A glutamate in a loop, followed by a valine and a proline, marks this site on the C-terminal domain of beta-galactosidase from Lactiplantibacillus plantarum. The binder is a nanobody. Every structure and outcome here comes from computational prediction, not from an assay.

Target: MAARTDTDFLDAFYERLATSLALKPALPVIKANAKVSIQVRENATTRYYFVINFSHRPTTVTLEVPLRQIFENQVVSGKQDLASYGVQVYMMNK

Starting nanobody: EVQLVESGGGVVQPGGSLRLSCVASRILVSLSIIAWYRQTPGNQRDWLATITPEGLLGYADSVKGRFTVSRDNAKNTVYLQMNSLRPEDTALYYCRDMIRDYWGQGTLVTVSS

Modelled complex:
Amino acid sequence: MAARTDTDFLDAFYERLATSLALKPALPVIKANAKVSIQVRENATTRYYFVINFSHRPTTVTLEVPLRQIFENQVVSGKQDLASYGVQVYMMNK
Amino acid sequence: EVQLVESGGGVVQPGGSLRLSCVASRILVSLSIIAWYRQTPGNQRDWLATITPEGLLGYADSVKGRFTVSRDNAKNTVYLQMNSLRPEDTALYYCRDMIRDYWGQGTLVTVSS
């Protein structure tokens, strides 16, 4: 599985990640191995999950809550594939 | 303080069915994310199914097609309907409020011939 997104969207989104959002505690609703980073950001209405595989090996994560996959605009749950060094972004309403 | 109370566990034969209930107090299940988990001795709790306020449903592969989660807002209750039960479904079953991270005390399901 590979998702492609608008390059301008990704650039703007990542630029904001490093500089503007405060980290907030969030429930661990995504189960993953230690090579996967899960970063959570939220505004007043929406929580975003940035899921990054920091391994050269493909892996899976488990979404224990249905989440909207931003790149494909689909609601998904359960096991999700992450390619080598792959990135997925999910969201849910608060 | 939030309370979640599971009930409906028991002993059934393989192929049988059970419906578990998770009754909530001090929160509304209609506004919460409620999930079901199960645990066997010596193992971590395994996620099974989730229902969101919007009515979105998620299921683990191991129970998809056999288990169904539903909600009755008037009774402030979330259900887990378990069909085609197998001996490997024997476990302690928990509901969990995924927003506030509260767990019930669990209800035991035993599937044996």

Numbering runs sequentially along each chain, with no antibody scheme. At the start, the binder's Tyr37 hydrogen-bonds to the target's Glu64, while its Trp47 and Thr50 bond to that residue's backbone. Each mutant is built on the baseline, the best design so far, and compared with it. All changes are in the binder.

## Met98 in CDR3

Q: Is predicted binding increased, decreased or unchanged by M98N?

A: Decreased. Met98 packs against the target's Val29 and Val65, whereas asparagine only grazes Leu27 and Glu64. A short, polar side chain probably cannot replace methionine's flexible, greasy reach toward the valines.

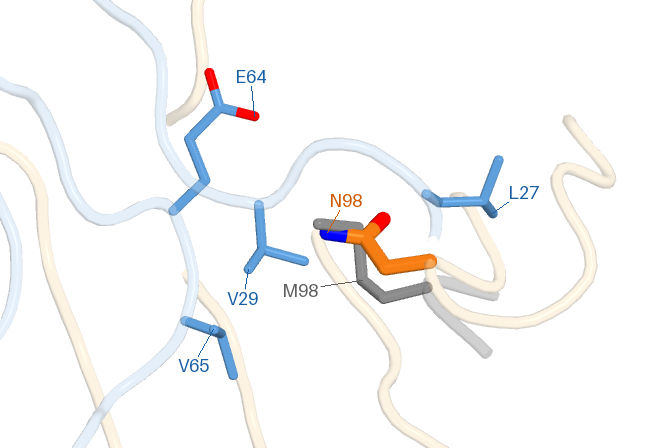
M98N, with the old side chain gray, the new one orange, and the target's Leu27, Val29, Glu64 and Val65 blue. Each close-up shows one of several predicted models, with close polar atoms joined by dashes; the description keeps to bonds found in a majority of the models.

## Along CDR2

Q: Does T50I/L57Y/Y59V retain less predicted affinity than the baseline?

A: Yes, far less, and it finds no reliable placement. Besides its hydrogen bond, Thr50 packs on the target's Val65 and Pro66; the binder's Leu57 and Tyr59 are peripheral. Isoleucine lacks threonine's hydroxyl, but the changes cannot be judged separately here.

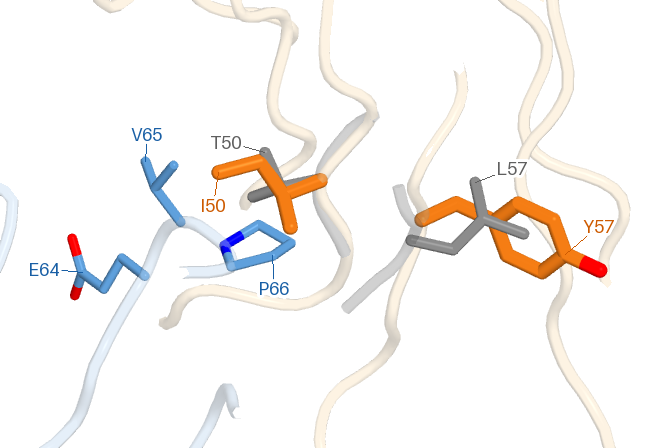
T50I and L57Y laid onto the baseline pose, near the target's Glu64, Val65 and Pro66.

## Arg100 in CDR3

Q: What's the predicted binding outcome of R100F?

A: A reduction. Arg100 only brushes the target's Leu27. Phenylalanine packs against the target's Thr19 and Ser20, and the binder shifts position. New contacts need not pay when the whole arrangement moves.

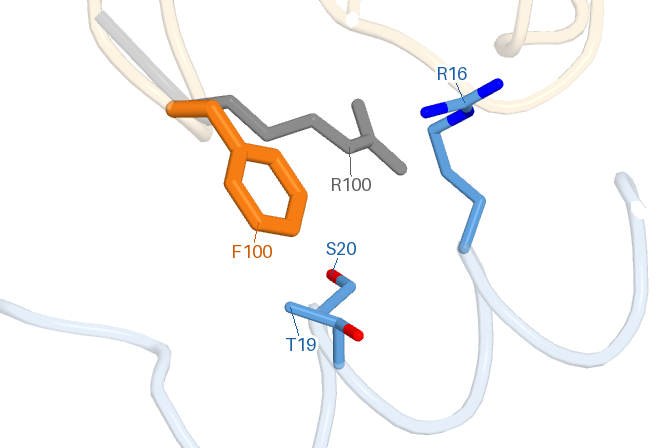
R100F near the target's Arg16, Thr19 and Ser20, with the old binder laid onto the new pose.

## Arginine at 58

Q: Suppose G58R is introduced. What happens to binding?

A: It is predicted to weaken greatly, with no convincing docking. Gly58 of CDR2 lies lightly against the target's Pro66 and Ser77. Glycine has no side chain, so arginine may simply lack room.

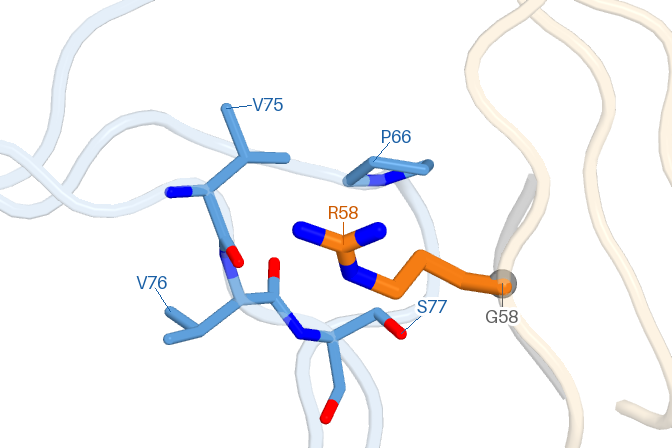
G58R laid onto the baseline pose, near the target's Pro66, Val75, Val76 and Ser77.

## Serine at 58

Q: How would you classify the predicted effect of G58S on binding?

A: Sharply decreased, and the placement is uncertain. Even a small side chain may crowd the approach to the target's Pro66 and Ser77, or the binder may need a backbone shape that favors glycine.

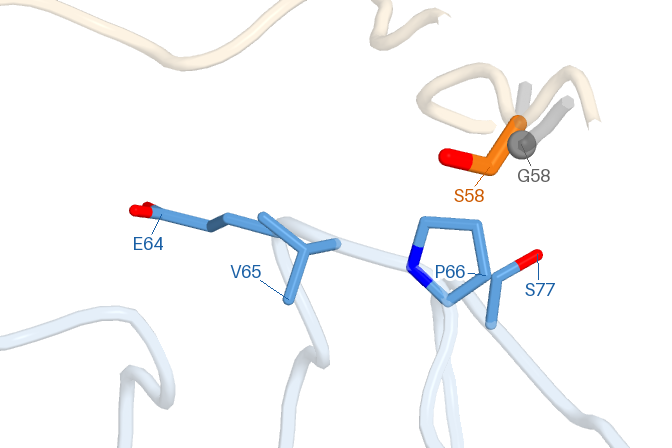
G58S beside the target's Glu64, Val65, Pro66 and Ser77.

## Thr52 in CDR2

Q: Is T52R expected to hold less affinity than the baseline?

A: Yes, much less. Thr52 rests on the target's Pro66, while the mutant has no dependable pose. Arginine's length and charge probably suit that nonpolar ring poorly.

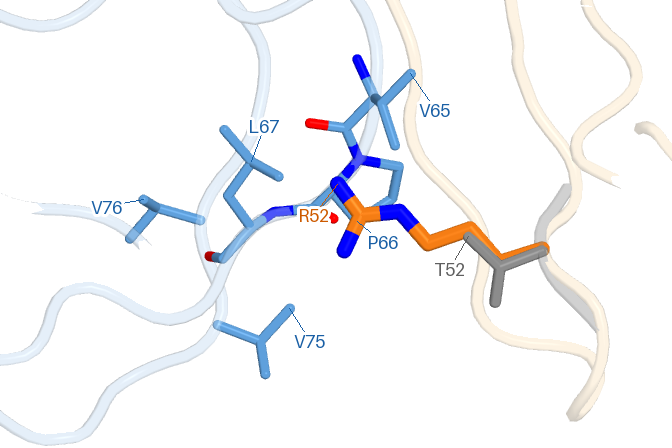
T52R laid onto the baseline pose, near the target's Val65, Pro66, Leu67 and Val75.

## Across CDR2 and CDR3

Q: What's the modelled outcome of T52L/E54H/D101R?

A: A large reduction, with no trustworthy complex. In the baseline, Thr52 meets the target's Pro66, Glu54 skims its Asn93, and Asp101 packs on its Leu27. The mutant adds bulk and removes negative charges together, so the cause stays open.

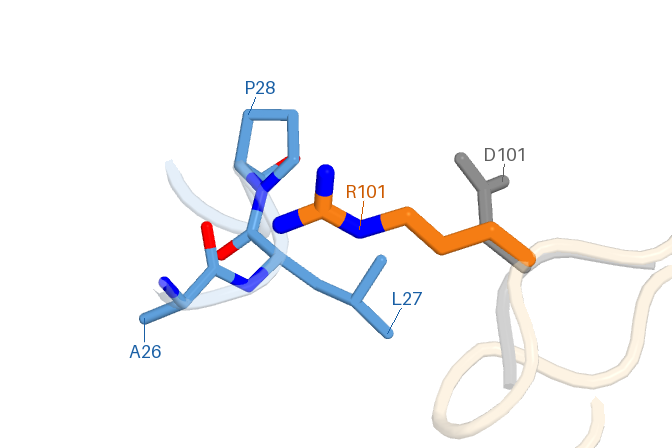
D101R laid onto the baseline pose, near the target's Ala26, Leu27 and Pro28.

## Leucine at 50

Q: Suppose the binder carries T50L alone. How does it fare?

A: Predicted binding falls steeply, and no clear pose emerges. Leucine might seem a match for the target's Val65 and Pro66, but it is larger than threonine and its side chain cannot hydrogen-bond to the Glu64 backbone. Either difference could matter.

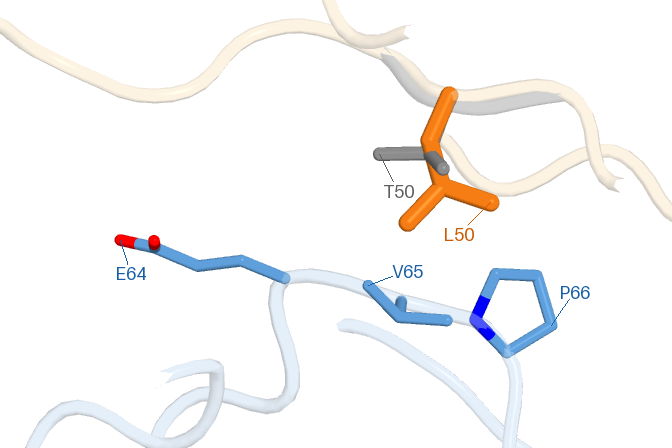
T50L laid onto the baseline pose, beside the target's Glu64, Val65 and Pro66.

## Tyrosine at 58

Q: Does G58Y increase, decrease or preserve predicted binding?

A: It greatly decreases it, leaving the docking unresolved. Aromatic rings often stack well on proline, but glycine's spot beside the target's Pro66 apparently cannot accommodate one.

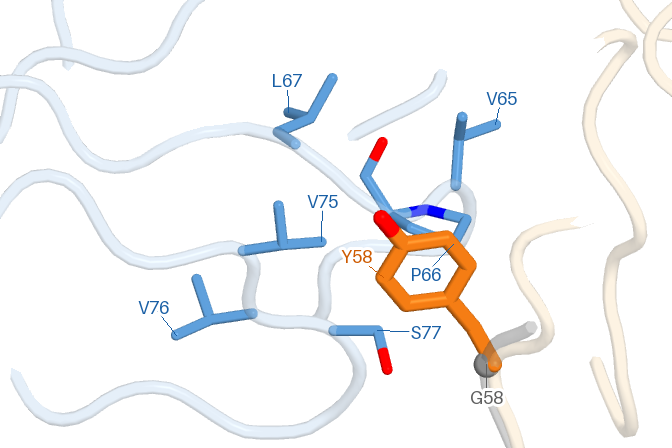
G58Y laid onto the baseline pose, near the target's Pro66, Val75 and Ser77.

## Asparagine at 58

Q: Does G58N retain less computed affinity than the baseline?

A: Yes, far less, without a settled position on the target. Asparagine can often adopt glycine's unusual backbone angles, so this result hints that space near the target's Pro66 and Ser77 is the constraint.

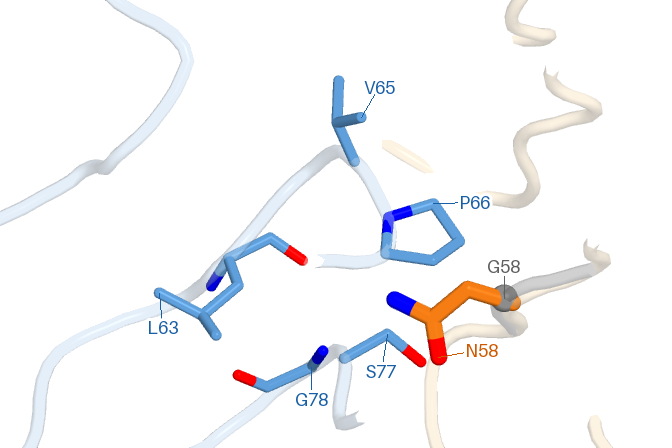
G58N laid onto the baseline pose, near the target's Pro66, Ser77 and Gly78.

## Positions 50, 56 and 100

Q: What outcome is predicted for T50E/L56A/R100E?

A: A severe reduction, with no credible docking. Glutamate replaces Thr50 beside the target's acidic Glu64, alanine shortens the Leu56 side chain that packs on the target's Pro66, and the binder's position 100 reverses charge. Any could contribute.

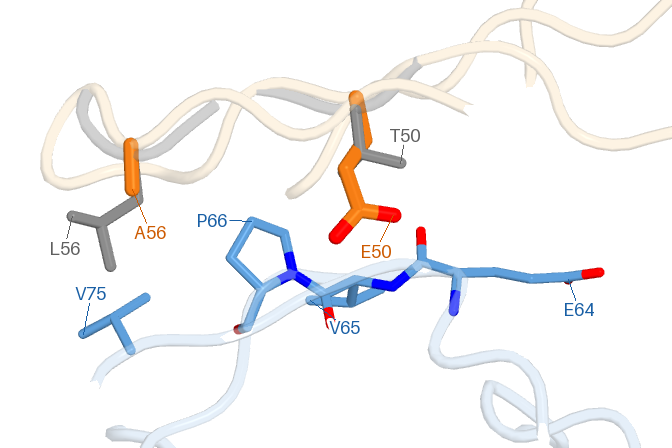
T50E and L56A laid onto the baseline pose, near the target's Glu64, Val65, Pro66 and Val75.

## Tyr59 in CDR2

Q: Suppose Y59F is introduced. What is expected of binding?

A: Probably little change. Tyr59 just reaches the target's Ser77, and phenylalanine makes similarly faint contact with Ser77 and Gly78. The hydroxyl seems dispensable, but removing it gains nothing, so the baseline keeps tyrosine.

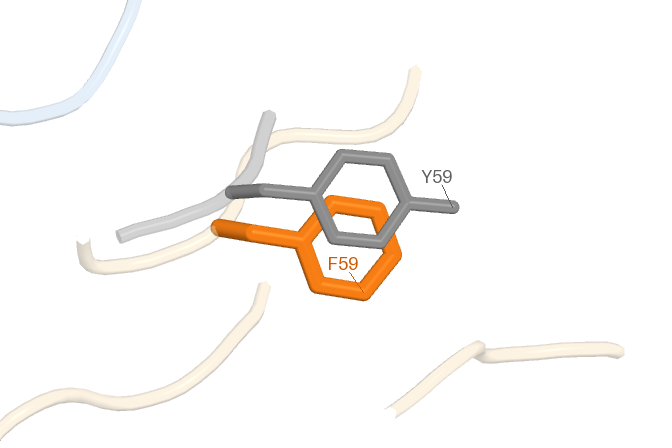
Y59F, with no target residue close enough to draw.

## Leu28 in CDR1

Q: Is predicted binding increased, decreased or unchanged by L28S?

A: Increased, and this mutant becomes the baseline. Neither leucine nor serine touches the target consistently, so contacts do not explain the gain. An indirect effect on the loop's shape is possible.

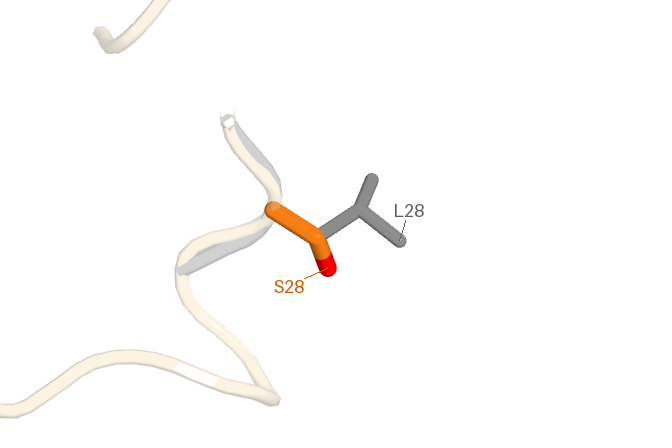
L28S, with the old binder laid onto the new pose and no target residue close enough to draw.

## Positions 57, 58 and 100

Q: Does L57Q/G58T/R100V hold less predicted affinity than the new baseline?

A: Yes, much less, and its placement is doubtful. The original residues make only glancing contacts, Leu57 and Gly58 with the target's Pro66 and Ser77, and Arg100 with its Leu27. Earlier mutants make the loss of glycine a suspect, though it is not isolated here.

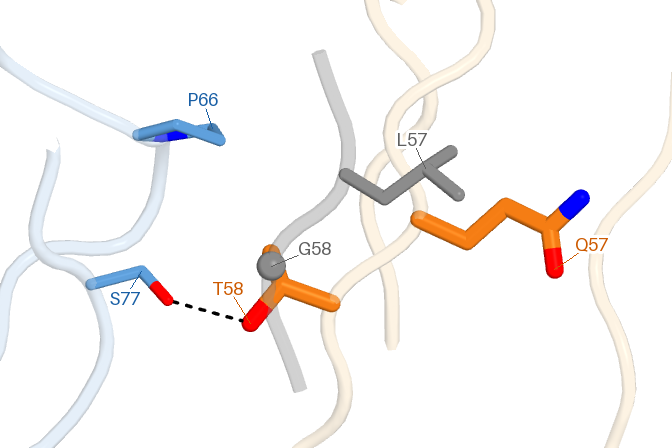
G58T and L57Q beside the target's Pro66 and Ser77.

## Positions 33, 50 and 54

Q: What's the computed binding outcome of I33W/T50D/E54N?

A: A large reduction, with no firm pose. Ile33 of CDR1 and Thr50 both pack on the target's Val65. Bulky tryptophan and charged aspartate could each disturb that patch, and the part played by the binder's Asn54 is unknown.

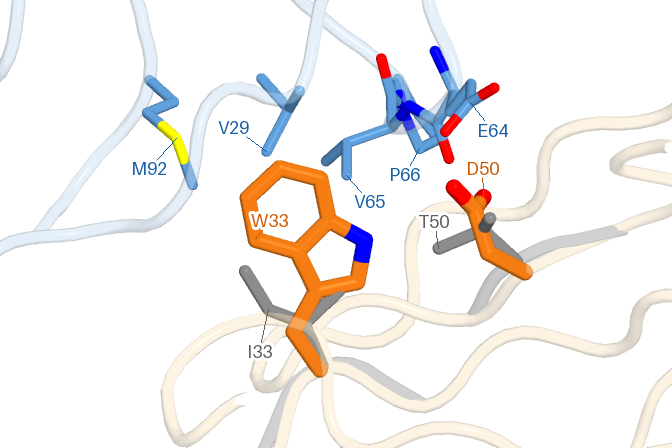
I33W and T50D laid onto the baseline pose, near the target's Val29, Glu64, Val65, Pro66 and Met92.

## Across CDR1 and CDR2

Q: Suppose L31R/I33N/L57I is introduced. What happens to binding?

A: It is predicted to improve, and all three changes enter the baseline. Position 31 has no lasting target contact before or after. Asn33 trades isoleucine's packing on the target's Val65 for light touches on Val65 and Met92, and Ile57 only grazes its Pro66.

The new contacts appear elsewhere: the binder's Glu54 hydrogen-bonds to the target's Asn93, Met98 packs on Glu64, and Ile99 packs on Arg47. The changes may let neighboring residues settle closer, but none can take individual credit.

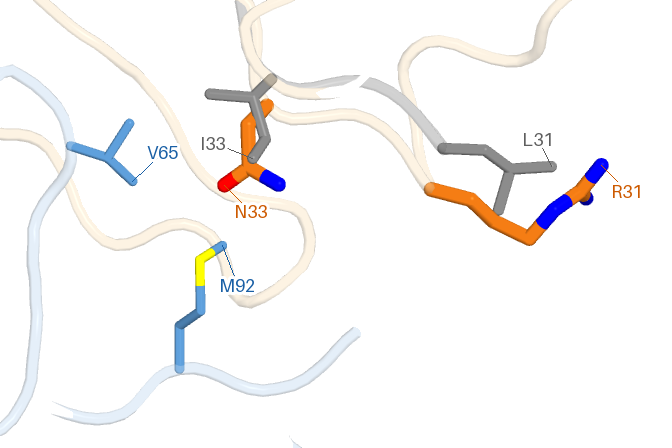
I33N and L31R, with the target's Val65 and Met92.

## Valine at 50

Q: How would you classify the predicted effect of T50V?

A: Greatly decreased, with no reliable pose. Valine has nearly threonine's shape, with a methyl in place of the hydroxyl. Size can hardly be the problem, which points to the hydrogen bond with the target's Glu64 backbone.

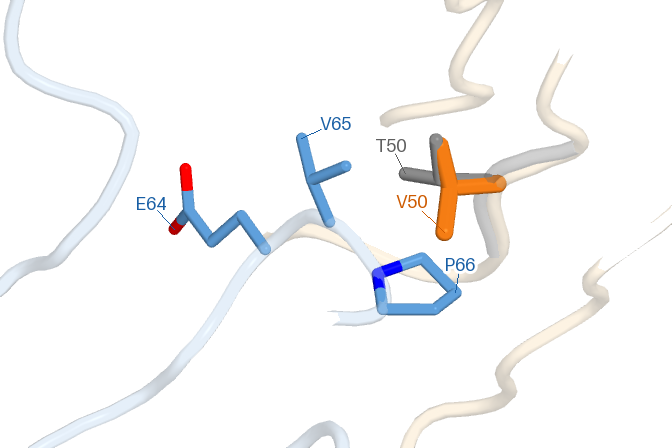
T50V laid onto the baseline pose, beside the target's Glu64, Val65 and Pro66.

## Positions 50, 54 and 98

Q: Does T50R/E54R/M98N retain less modelled affinity than the baseline?

A: Yes, far less, and it fails to dock convincingly. It replaces the residues that hydrogen-bond to the target's Glu64 backbone and Asn93, and repeats a change at 98 that hurt on its own. Their shares of the loss cannot be separated.

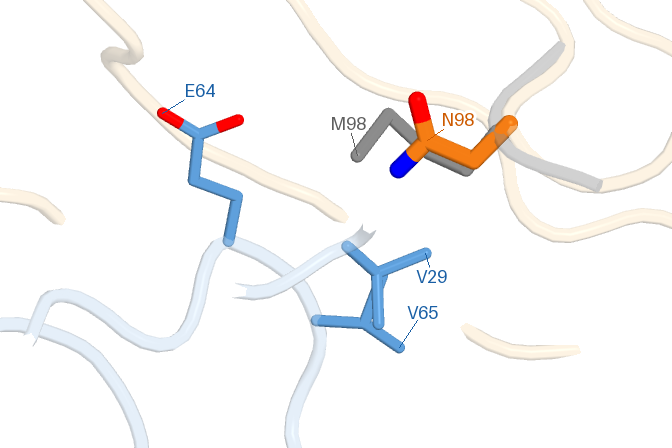
M98N laid onto the baseline pose, near the target's Val29, Glu64 and Val65.

## Positions 52, 54 and 98

Q: What's the predicted outcome of T52S/E54S/M98F?

A: A steep reduction, with the complex left uncertain. Ser52 offers the target's Pro66 less surface, Ser54 may fall short of its Asn93, and a rigid Phe98 may fit its Val29 and Val65 poorly. None is tested alone.

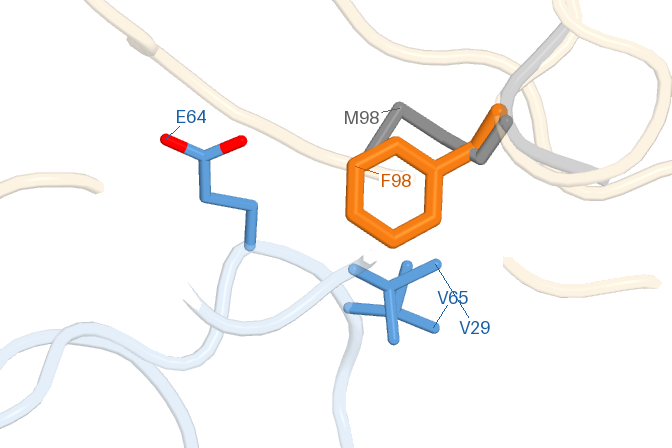
M98F laid onto the baseline pose, near the target's Val29, Glu64 and Val65.

## What the target asks of a binder

The best design overall carries L28S/L31R/I33N/L57I. It is predicted to bind far better than the starting nanobody, with moderate confidence in the modelled interface.

Final nanobody: EVQLVESGGGVVQPGGSLRLSCVASRISVSRSNIAWYRQTPGNQRDWLATITPEGLIGYADSVKGRFTVSRDNAKNTVYLQMNSLRPEDTALYYCRDMIRDYWGQGTLVTVSS

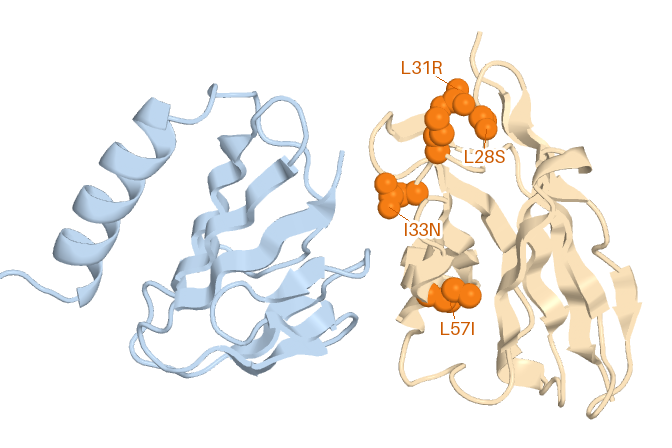
The final complex, with the target pale blue, the binder pale orange, and side chains that differ from the start as orange spheres.

The predictions favor a binder that grips the target's Glu64, Val65 and Pro66. Framework Tyr37 and Trp47 hydrogen-bond to Glu64 and pack against it, though neither is varied here. The binder's position 50 appears to need threonine's small, hydroxyl-bearing side chain, and position 58 glycine's lack of one.

Around that core, the predictions favor compact Thr52 and nonpolar Leu56 against the target's Pro66, and flexible Met98 across its Val29 and Val65. The binder's Glu54 adds a hydrogen bond to the target's Asn93, and Ile99 packs on its Arg47 and Met92, though neither contribution is isolated.

They disfavor hydrophobic replacements at the binder's position 50, any tested side chain at 58, arginine at 52, asparagine at 98 and phenylalanine at 100. The predicted gains come from the margins, in CDR1 and possibly at position 57, with the central hydrogen bonds left intact.